Designing a minibinder for the NatK C-terminal domain

How can a small helical protein cover exposed hydrophobic side chains while also satisfying the charged groups around them? That is the problem posed by this site on a sensor histidine kinase NatK C-terminal domain-containing protein from Bacillota. Every structure and outcome here is a computed prediction, with nothing measured at the bench.

The target, possibly one domain of the full protein: MIDQKIDSIVREMNHLGVIISFNGSFTQKIIEEIGEAIKNYIEQDKTEDMDEKKSYDIFSIYIEQSQNIKNYFYKKVTYNKESEFVKLAFESIIVIGKENNHYYVCSGNIIDNVDIKELKEKIEYVNSQDKVQLRKCYKEKLKNSRNNDLGAGLGLIDMARKSSGLLKYSFIERDENHSFFILRVSI

The starting 86-residue minibinder: MSQEEEDKIFLKEAKKFVKEFRKENKKEIEKLKKRKRKKDPDSDEDEIELEVLVWLFYKKSGLTKSPEVLRLAVRLAELQFYLELE

Folding the sequences together gives this model.
């Protein structure tokens, strides 16, 4: 029962530095409205080290991660016709918080096990680059983009170049076909 | 609607947003650039303009209804910056 658990939930959220969380299916409207809540909360934060660049980077990383979740399930359901992913999309989560003087954005979503290898390789490639290399890679990919695909393929690099460290990730097996993918970005 | 068709719509909206935004906010952009030069006189002028523009897009993002439009607007501004410098 939620009423029997809510006190322990709030204590654990406070211990983890949670500011905002959302669990459910990601729509464009939900992403927009939570994004506005993040902006309003961060703008009210008068603690040290908050500046305009950090505010934008937190928001930008939230947008990238939430769009990645939305687009993953859109592709599975609409392009691949894998209807079980309609229900699995509701197991998605995003958490924005502050831990050890660093803001974080941590997402989780169900992933098809066949997609793990490619995703792991992309994250490891990005994590193998230093910040100078990441900025250069971002610039080159952006310059080579056509006008009608400017938003494609830049998300992981964009997050990594704004991050204070490596992209932290894990896969937790759920069954033969599905795992829970976790991505944590510190700012 | 296909993902490709959605991307074309968002890109068209982002181009319109950037064009109108620069026109409507010209005075504020110049004011913020002046303030930033004063705080960091060694900053490259073009990087100051990009940072100010990205900040204002973020601050005023409620003027666009789509986070995807905002993301593409930022990428358009970055692209213009990189192409004009090289």
């Amino acid at each position: 029962m939620i009423d029997q658990k809510i006190d322990s939930i709030v204590r654990e959220m406070n211990h983890l530095g949670v500011i905002i969380s959302f669990n459910g299916s990601f729509t464009q409207k939900i992403i927009e409205e939570i994004g506005e809540a993040i902006k309003n909360y961060i703008e009210q934060d008068k603690t040290e080290d908050m500046d305009e660049k950090k505010s934008y980077d937190i928001f930008s990383i939230y947008i990238e991660q939430s769009q990645n979740i939305k687009n993953y399930f859109y592709k599975k359901v609409t392009y691949n016709k894998e209807s079980e992913f309609v229900k699995l999309a509701f197991e998605s989560i995003i958490v924005i918080g502050k831990e050890n003087n660093h803001y974080y954005v941590c997402s989780g979503n169900i992933i098809d096990n066949v997609d793990i290898k490619e995703l792991k390789e992309k994250i490891e490639y990005v994590n193998s680059q230093d910040k100078v290399q990441l900025r250069k890679c971002y610039k080159e990919k952006l310059k080579n983009s056509r006008n009608n695909d400017l938003g494609a393929g830049l998300g992981l690099i964009d997050m990594a170049r704004k991050s204070s460290g490596l992209l932290k990730y894990s896969f937790i097996e759920r069954d033969e076909n599905h795992s829970f993918f976790i991505l944590r970005v510190s700012i | 609607m296909s993902q490709e068709e959605e991307d074309k719509i968002f890109l068209k909206e982002a181009k319109k947003f950037v064009k109108e935004f620069r026109k409507e906010n010209k005075k504020e952009i110049e004011k913020l650039k002046k303030r930033k030069r004063k705080k960091d006189p060694d900053s490259d002028e073009d990087e100051i303009e990009l940072e100010v523009l990205v900040w204002l897009f973020y601050k005023k993002s409620g003027l666009t209804k789509s986070p995807e439009v905002l993301r593409l607007a930022v990428r358009l501004a970055e692209l213009q910056f990189y192409l004009e410098l090289e």

Each design makes its swaps in the best binder so far, the incumbent, and is judged against it.

1. Q: Do Y58F, G62V and L79I improve the fit to the target? A: No, predicted binding worsens sharply. In the incumbent, Tyr58 rests against target Lys39, Ser55, Tyr56 and Phe59, Gly62 grazes target Glu36 and Lys39, and Leu79 meets target Leu142. The variant cannot be placed reliably, so no new contacts explain the loss. We keep the starting design.

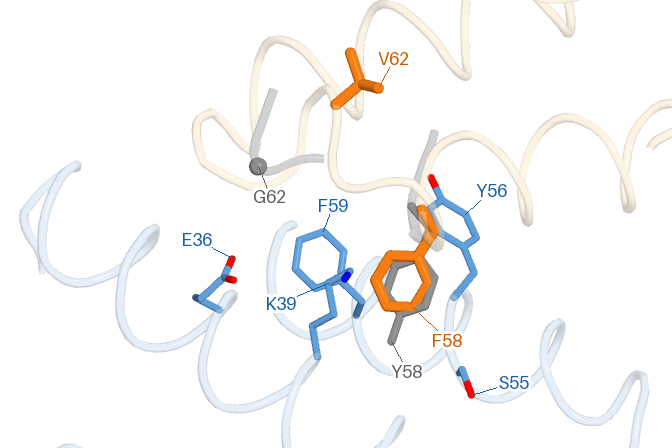
Y58F and G62V near target Glu36, Lys39 and Phe59, with old side chains gray, new ones orange and target residues blue. The close-ups each come from a single predicted structure, whose polar contacts are dashed; a bond that most other predictions lack is treated as absent in the text.

2. Q: Suppose we introduce D7Y and L11M. What happens to binding? A: It is predicted to increase. Binder Asp7 has no stable partner, whereas Tyr7 lies against target Asn148 and hydrogen-bonds to the Leu150 backbone. Binder Met11 keeps leucine's contact with target Leu150 but releases Asn148, and binder Thr64 gains target Glu36 and Phe59. Tyrosine's reach may suit the target's loop, though neither swap is isolated. Both enter the new incumbent.

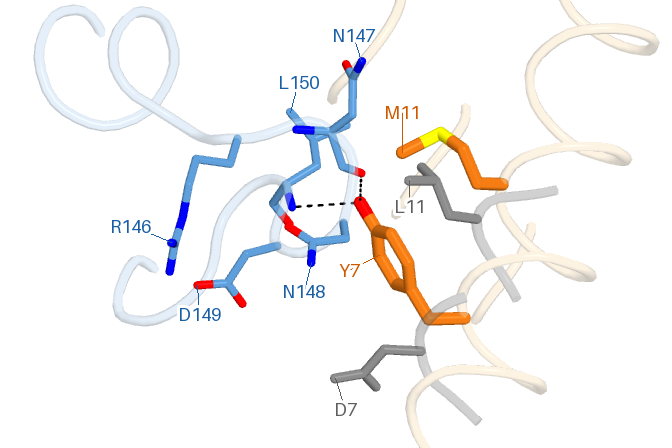
L11M and D7Y beside target Asn148 and Leu150.

3. Q: Would E30K, Y58W and Y82L be a gain or a loss? A: A large predicted loss. The incumbent's Glu30 makes no lasting contact, but its Tyr58 hydrogen-bonds to target Ser55 and its Tyr82 covers target Lys139, Leu142 and Lys143. Replacing either tyrosine could matter, but the modelled complex is too uncertain to say.

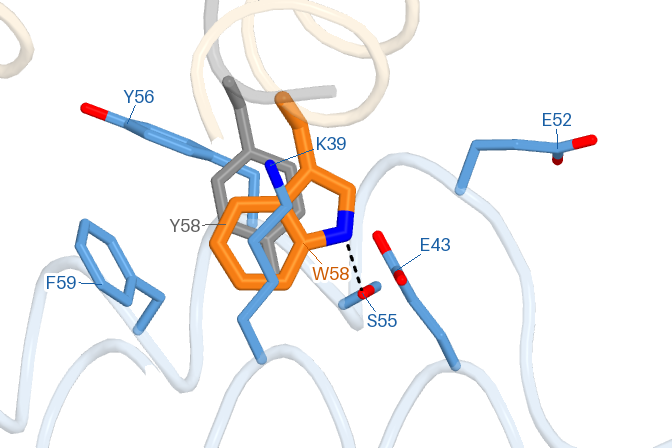
Y58W among target Lys39, Ser55, Tyr56 and Phe59.

4. Q: Would a design with E4K, Y7Q and Y58W bind less well than the incumbent? A: Yes, it is expected to bind far less well. Binder Lys4 loses a glancing touch on target Asn148, and binder Gln7 gives up tyrosine's hold on that loop. Binder Trp58 retains its neighbors but trades hydrogen bonds with target Lys39 and Ser55 for one with Glu52. Either region could be responsible.

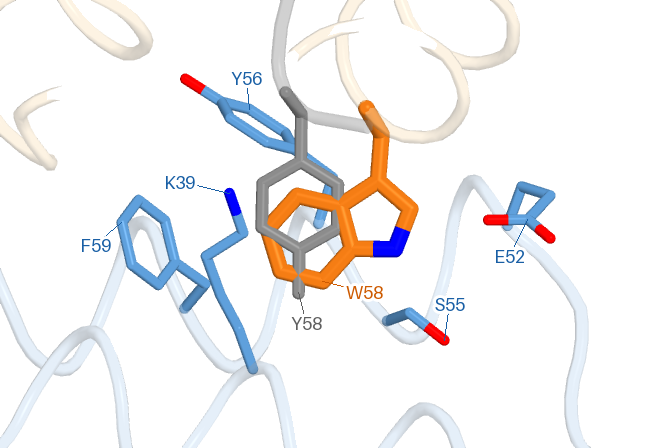
Y58W with target Lys39, Glu52 and Ser55.

5. Q: Do Y58W and E68M make the surfaces more complementary? A: No, computed binding is much worse. Binder Trp58 reproduces tyrosine's contacts, while binder Met68 replaces a hydrogen bond to target Gln67 with packing against Ile63 and Gln67. Nearby, binder Lys59 and Thr64 lose interactions. All three designs with Trp58 fare badly, suggesting that its larger ring is awkward here, though it never changes alone.

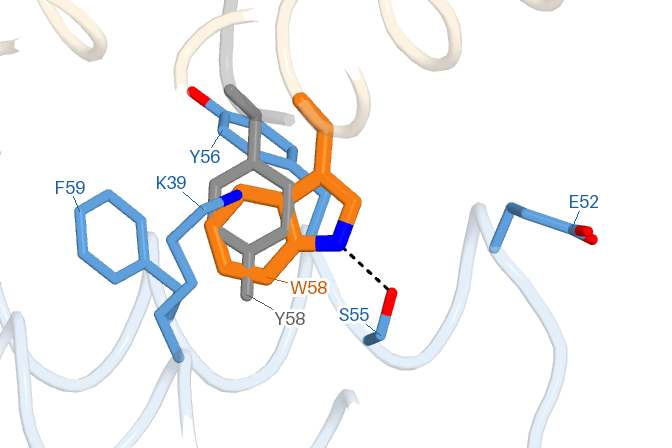
Y58W beside target Ser55, Tyr56 and Phe59.

6. Q: What happens to binding if we introduce I9A and E68M? A: It falls steeply in the prediction. Neither side chain at binder position 9 holds the target, and Met68 again forfeits the hydrogen bond to target Gln67. Binder Tyr58 also loses target Ser55 and Phe59. The glutamine's amide may prefer a polar partner, although alanine could also disturb the binder's own packing.

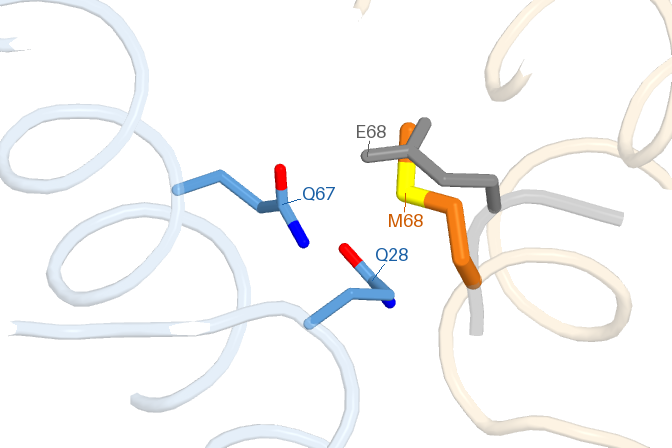
E68M near target Gln28 and Gln67.

7. Q: Are P67A and E78L a gain or a loss? A: A heavy loss, as modelled. Binder Ala67, like proline, contacts target Glu32 and Ile63, and it adds Phe59. Binder Leu78 still touches target Tyr138, but lacks glutamate's hydrogen bond to it and salt bridge to target Arg161. The binder also shifts position. The missing carboxylate is a plausible cause.

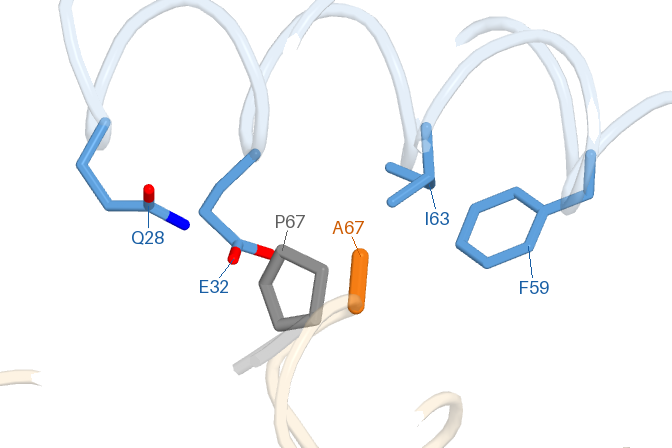
P67A near target Glu32, Phe59 and Ile63.

8. Q: Would K59R with E78D bind less well than the incumbent? A: Yes, predicted binding is far weaker. Binder Arg59 loses lysine's salt bridge to target Glu43. Binder Asp78 keeps the hydrogen bond to target Tyr138 and touches Leu142, but no longer pairs with Arg161. Both swaps preserve charge, so side-chain length and shape probably matter too.

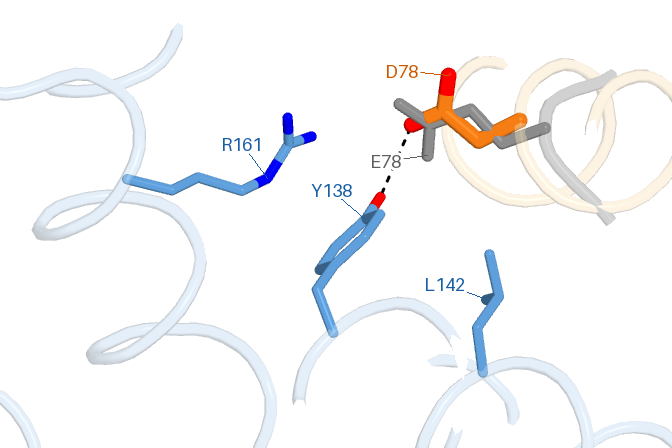
E78D with target Tyr138, Leu142 and Arg161.

9. Q: Do T64P and E68K improve the interface? A: No, modelled binding deteriorates greatly. The incumbent's Thr64 and Glu68 hydrogen-bond to target Glu36 and Gln67, respectively. Proline removes a hydroxyl and constrains the binder's loop, while lysine reverses a charge. Either might hurt, but no dependable arrangement of the complex emerges to show how.

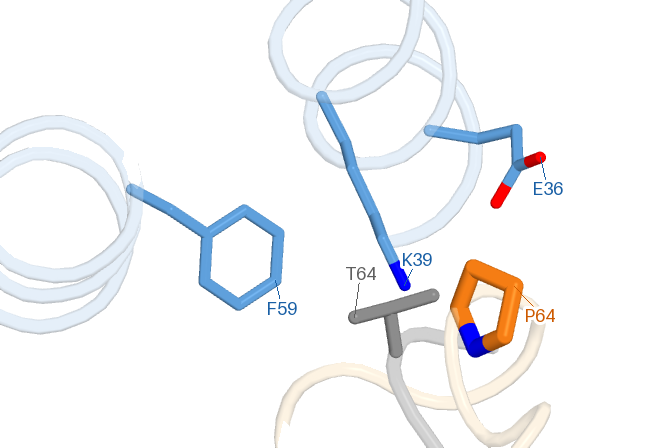
T64P near target Glu36, Lys39 and Phe59.

10. Q: Say we make L70I and L76F. How does binding respond? A: It is predicted to drop sharply. Binder position 70 still meets target Phe59, and binder position 76 still meets target Leu150, so the direct contacts do not explain it. Binder Thr64 loses target Glu36 and Phe59, perhaps an indirect effect of the altered shapes.

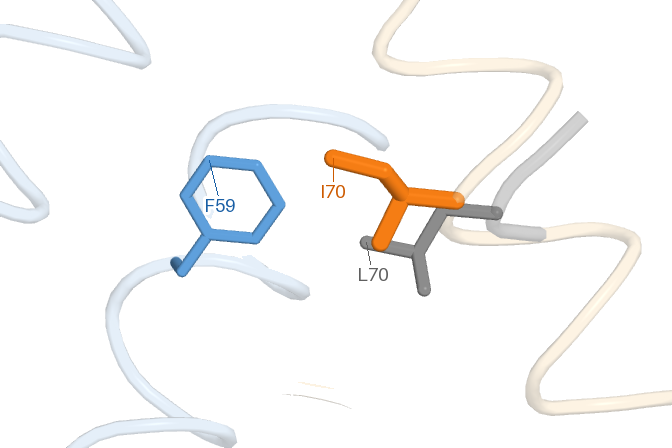
L70I beside target Phe59.

11. Q: Would L56Q, P67A and L70F be a gain or a loss? A: A large predicted gain. Binder Gln56 reaches target Glu52, where leucine has no regular contact. Binder Ala67 exchanges target Glu32 for Phe59 while keeping Ile63, and binder Phe70 adds target Tyr56 to Phe59. Farther off, binder Asp42 and Asp44 settle against target Val132 and Arg135. A small residue near an aromatic one may seat the helix better, but the credit belongs to the trio, and all three carry forward.

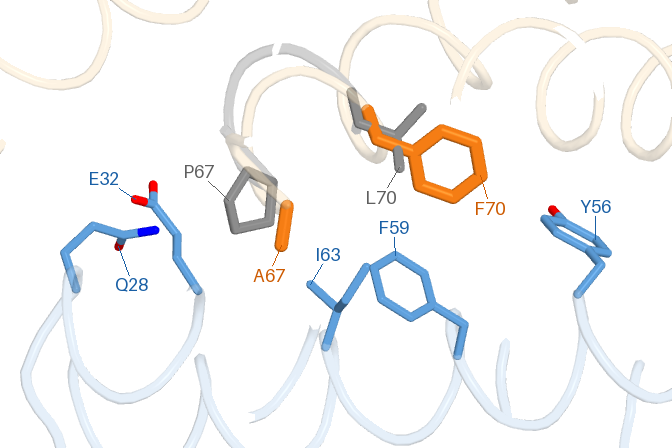
P67A and L70F with target Tyr56, Phe59 and Ile63.

12. Q: Would D44E, V52E and R75F leave binding weaker than the new incumbent's? A: Yes, it is computed to be weaker. Binder position 44 moves its salt bridge from target Arg135 to Arg161, and binder position 52 stays against target Lys53. Binder Phe75 packs more widely than arginine, but sacrifices salt bridges to target Glu64 and Asp158 and a hydrogen bond to the Gly151 backbone. Extra packing probably cannot repay those polar losses.

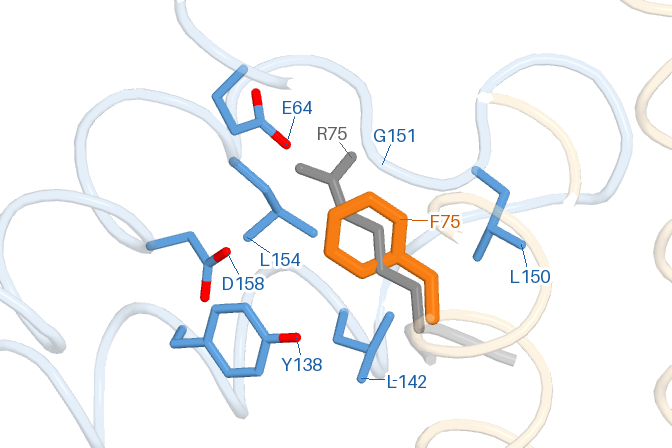
R75F among target Glu64, Leu150, Leu154 and Asp158.

13. Q: Do Y7Q and F70L improve complementarity? A: No, predicted binding is about unchanged, and the incumbent stays. Binder Gln7 loses tyrosine's contacts with target Asn147, Asn148 and Leu150, while binder Leu70 keeps target Phe59 but drops Tyr56. The contacts do not explain this tolerance. Apparently neither ring is essential in this background, which cautions against crediting binder Phe70 for the earlier gain.

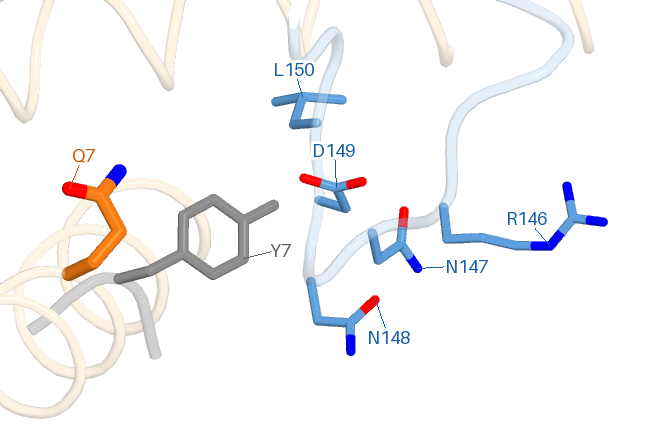
Y7Q beside target Asn147, Asn148 and Leu150.

14. Q: If we introduce Y7E, S66L and Y82R, what happens to binding? A: It is expected to decrease. Binder Glu7 lets go of the target's loop, and binder Leu66 touches target Glu32 without serine's hydrogen bond. Binder Arg82 loses tyrosine's contacts with target Arg135 and Leu142 and brings positive charge close to Lys139. Repulsion and lost hydrogen bonds may both contribute.

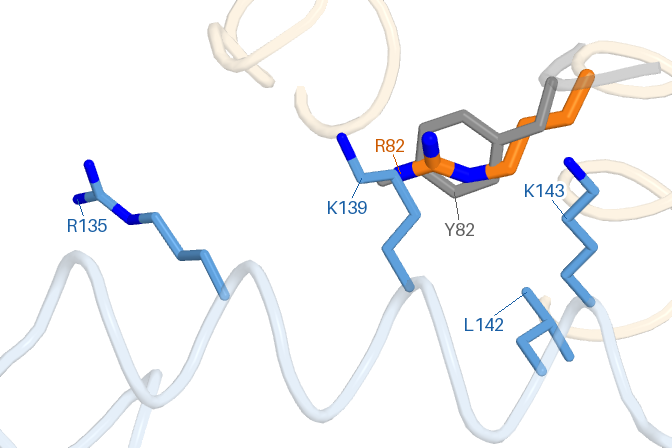
Y82R near target Arg135, Lys139 and Leu142.

15. Q: Are F10L, E47F and L79K a gain or a loss? A: A predicted loss. Binder Leu10 loses target Gln28, and binder Phe47 leaves target Arg135 and only brushes Arg161. Binder Lys79 keeps target Leu142 but trades Lys143 for a hydrogen bond to the Ser145 backbone. Binder Glu51 also loses its bonds to target Tyr56 and Arg135 and approaches the like-charged Asp158, so a disrupted polar network may be the cause.

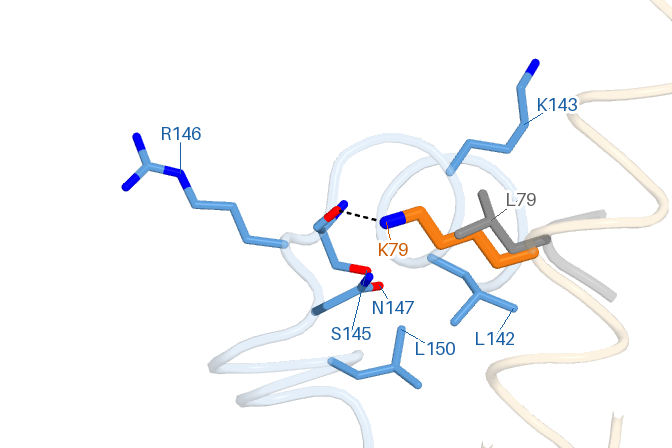
L79K with target Leu142, Lys143 and Ser145.

The best overall is design 11, which carries D7Y, L11M, L56Q, P67A and L70F. Its interface is modelled with confidence, and it is predicted to bind far better than the start.

Its sequence: MSQEEEYKIFMKEAKKFVKEFRKENKKEIEKLKKRKRKKDPDSDEDEIELEVLVWQFYKKSGLTKSAEVFRLAVRLAELQFYLELE

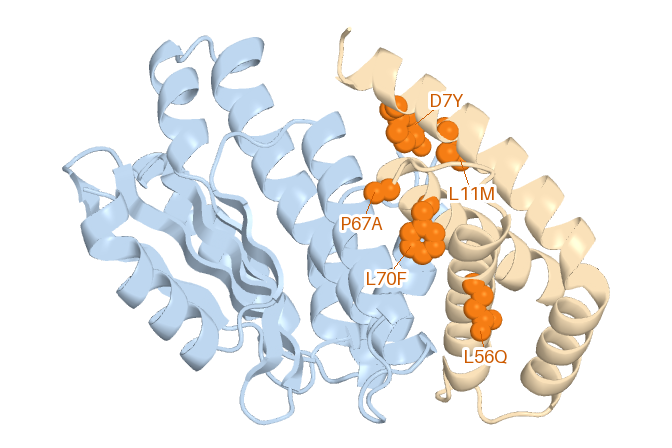
The final complex, with the target pale blue, the binder pale orange and side chains that differ from the start as orange spheres.

What, then, does this target want? The predictions favor hydrophobic cover for target Tyr56, Phe59 and Ile63, supplied by binder Trp55, Tyr58, a small Ala67 and either phenylalanine or leucine at position 70. Binder Met11 and Leu76 cover target Leu150, while binder Leu79 and Tyr82 cover target Leu142. Binder Tyr7 can hydrogen-bond to the target's loop, though it appears dispensable in the final background.

Around that packing, the predictions favor matched polar groups with enough reach: binder Arg75 between target Glu64 and Asp158, binder Asp44, Glu51 and Glu78 facing the basic patch around target Arg135, and binder Ser66 and Glu68 hydrogen-bonding to target Glu32 and Gln67. They disfavor binders with tryptophan at 58, isoleucine at 70 paired with phenylalanine at 76, hydrophobic replacements at 68, 75 or 78, a shortened acid at 78, or arginine at 82. Because every design combines swaps, each of these preferences remains an inference.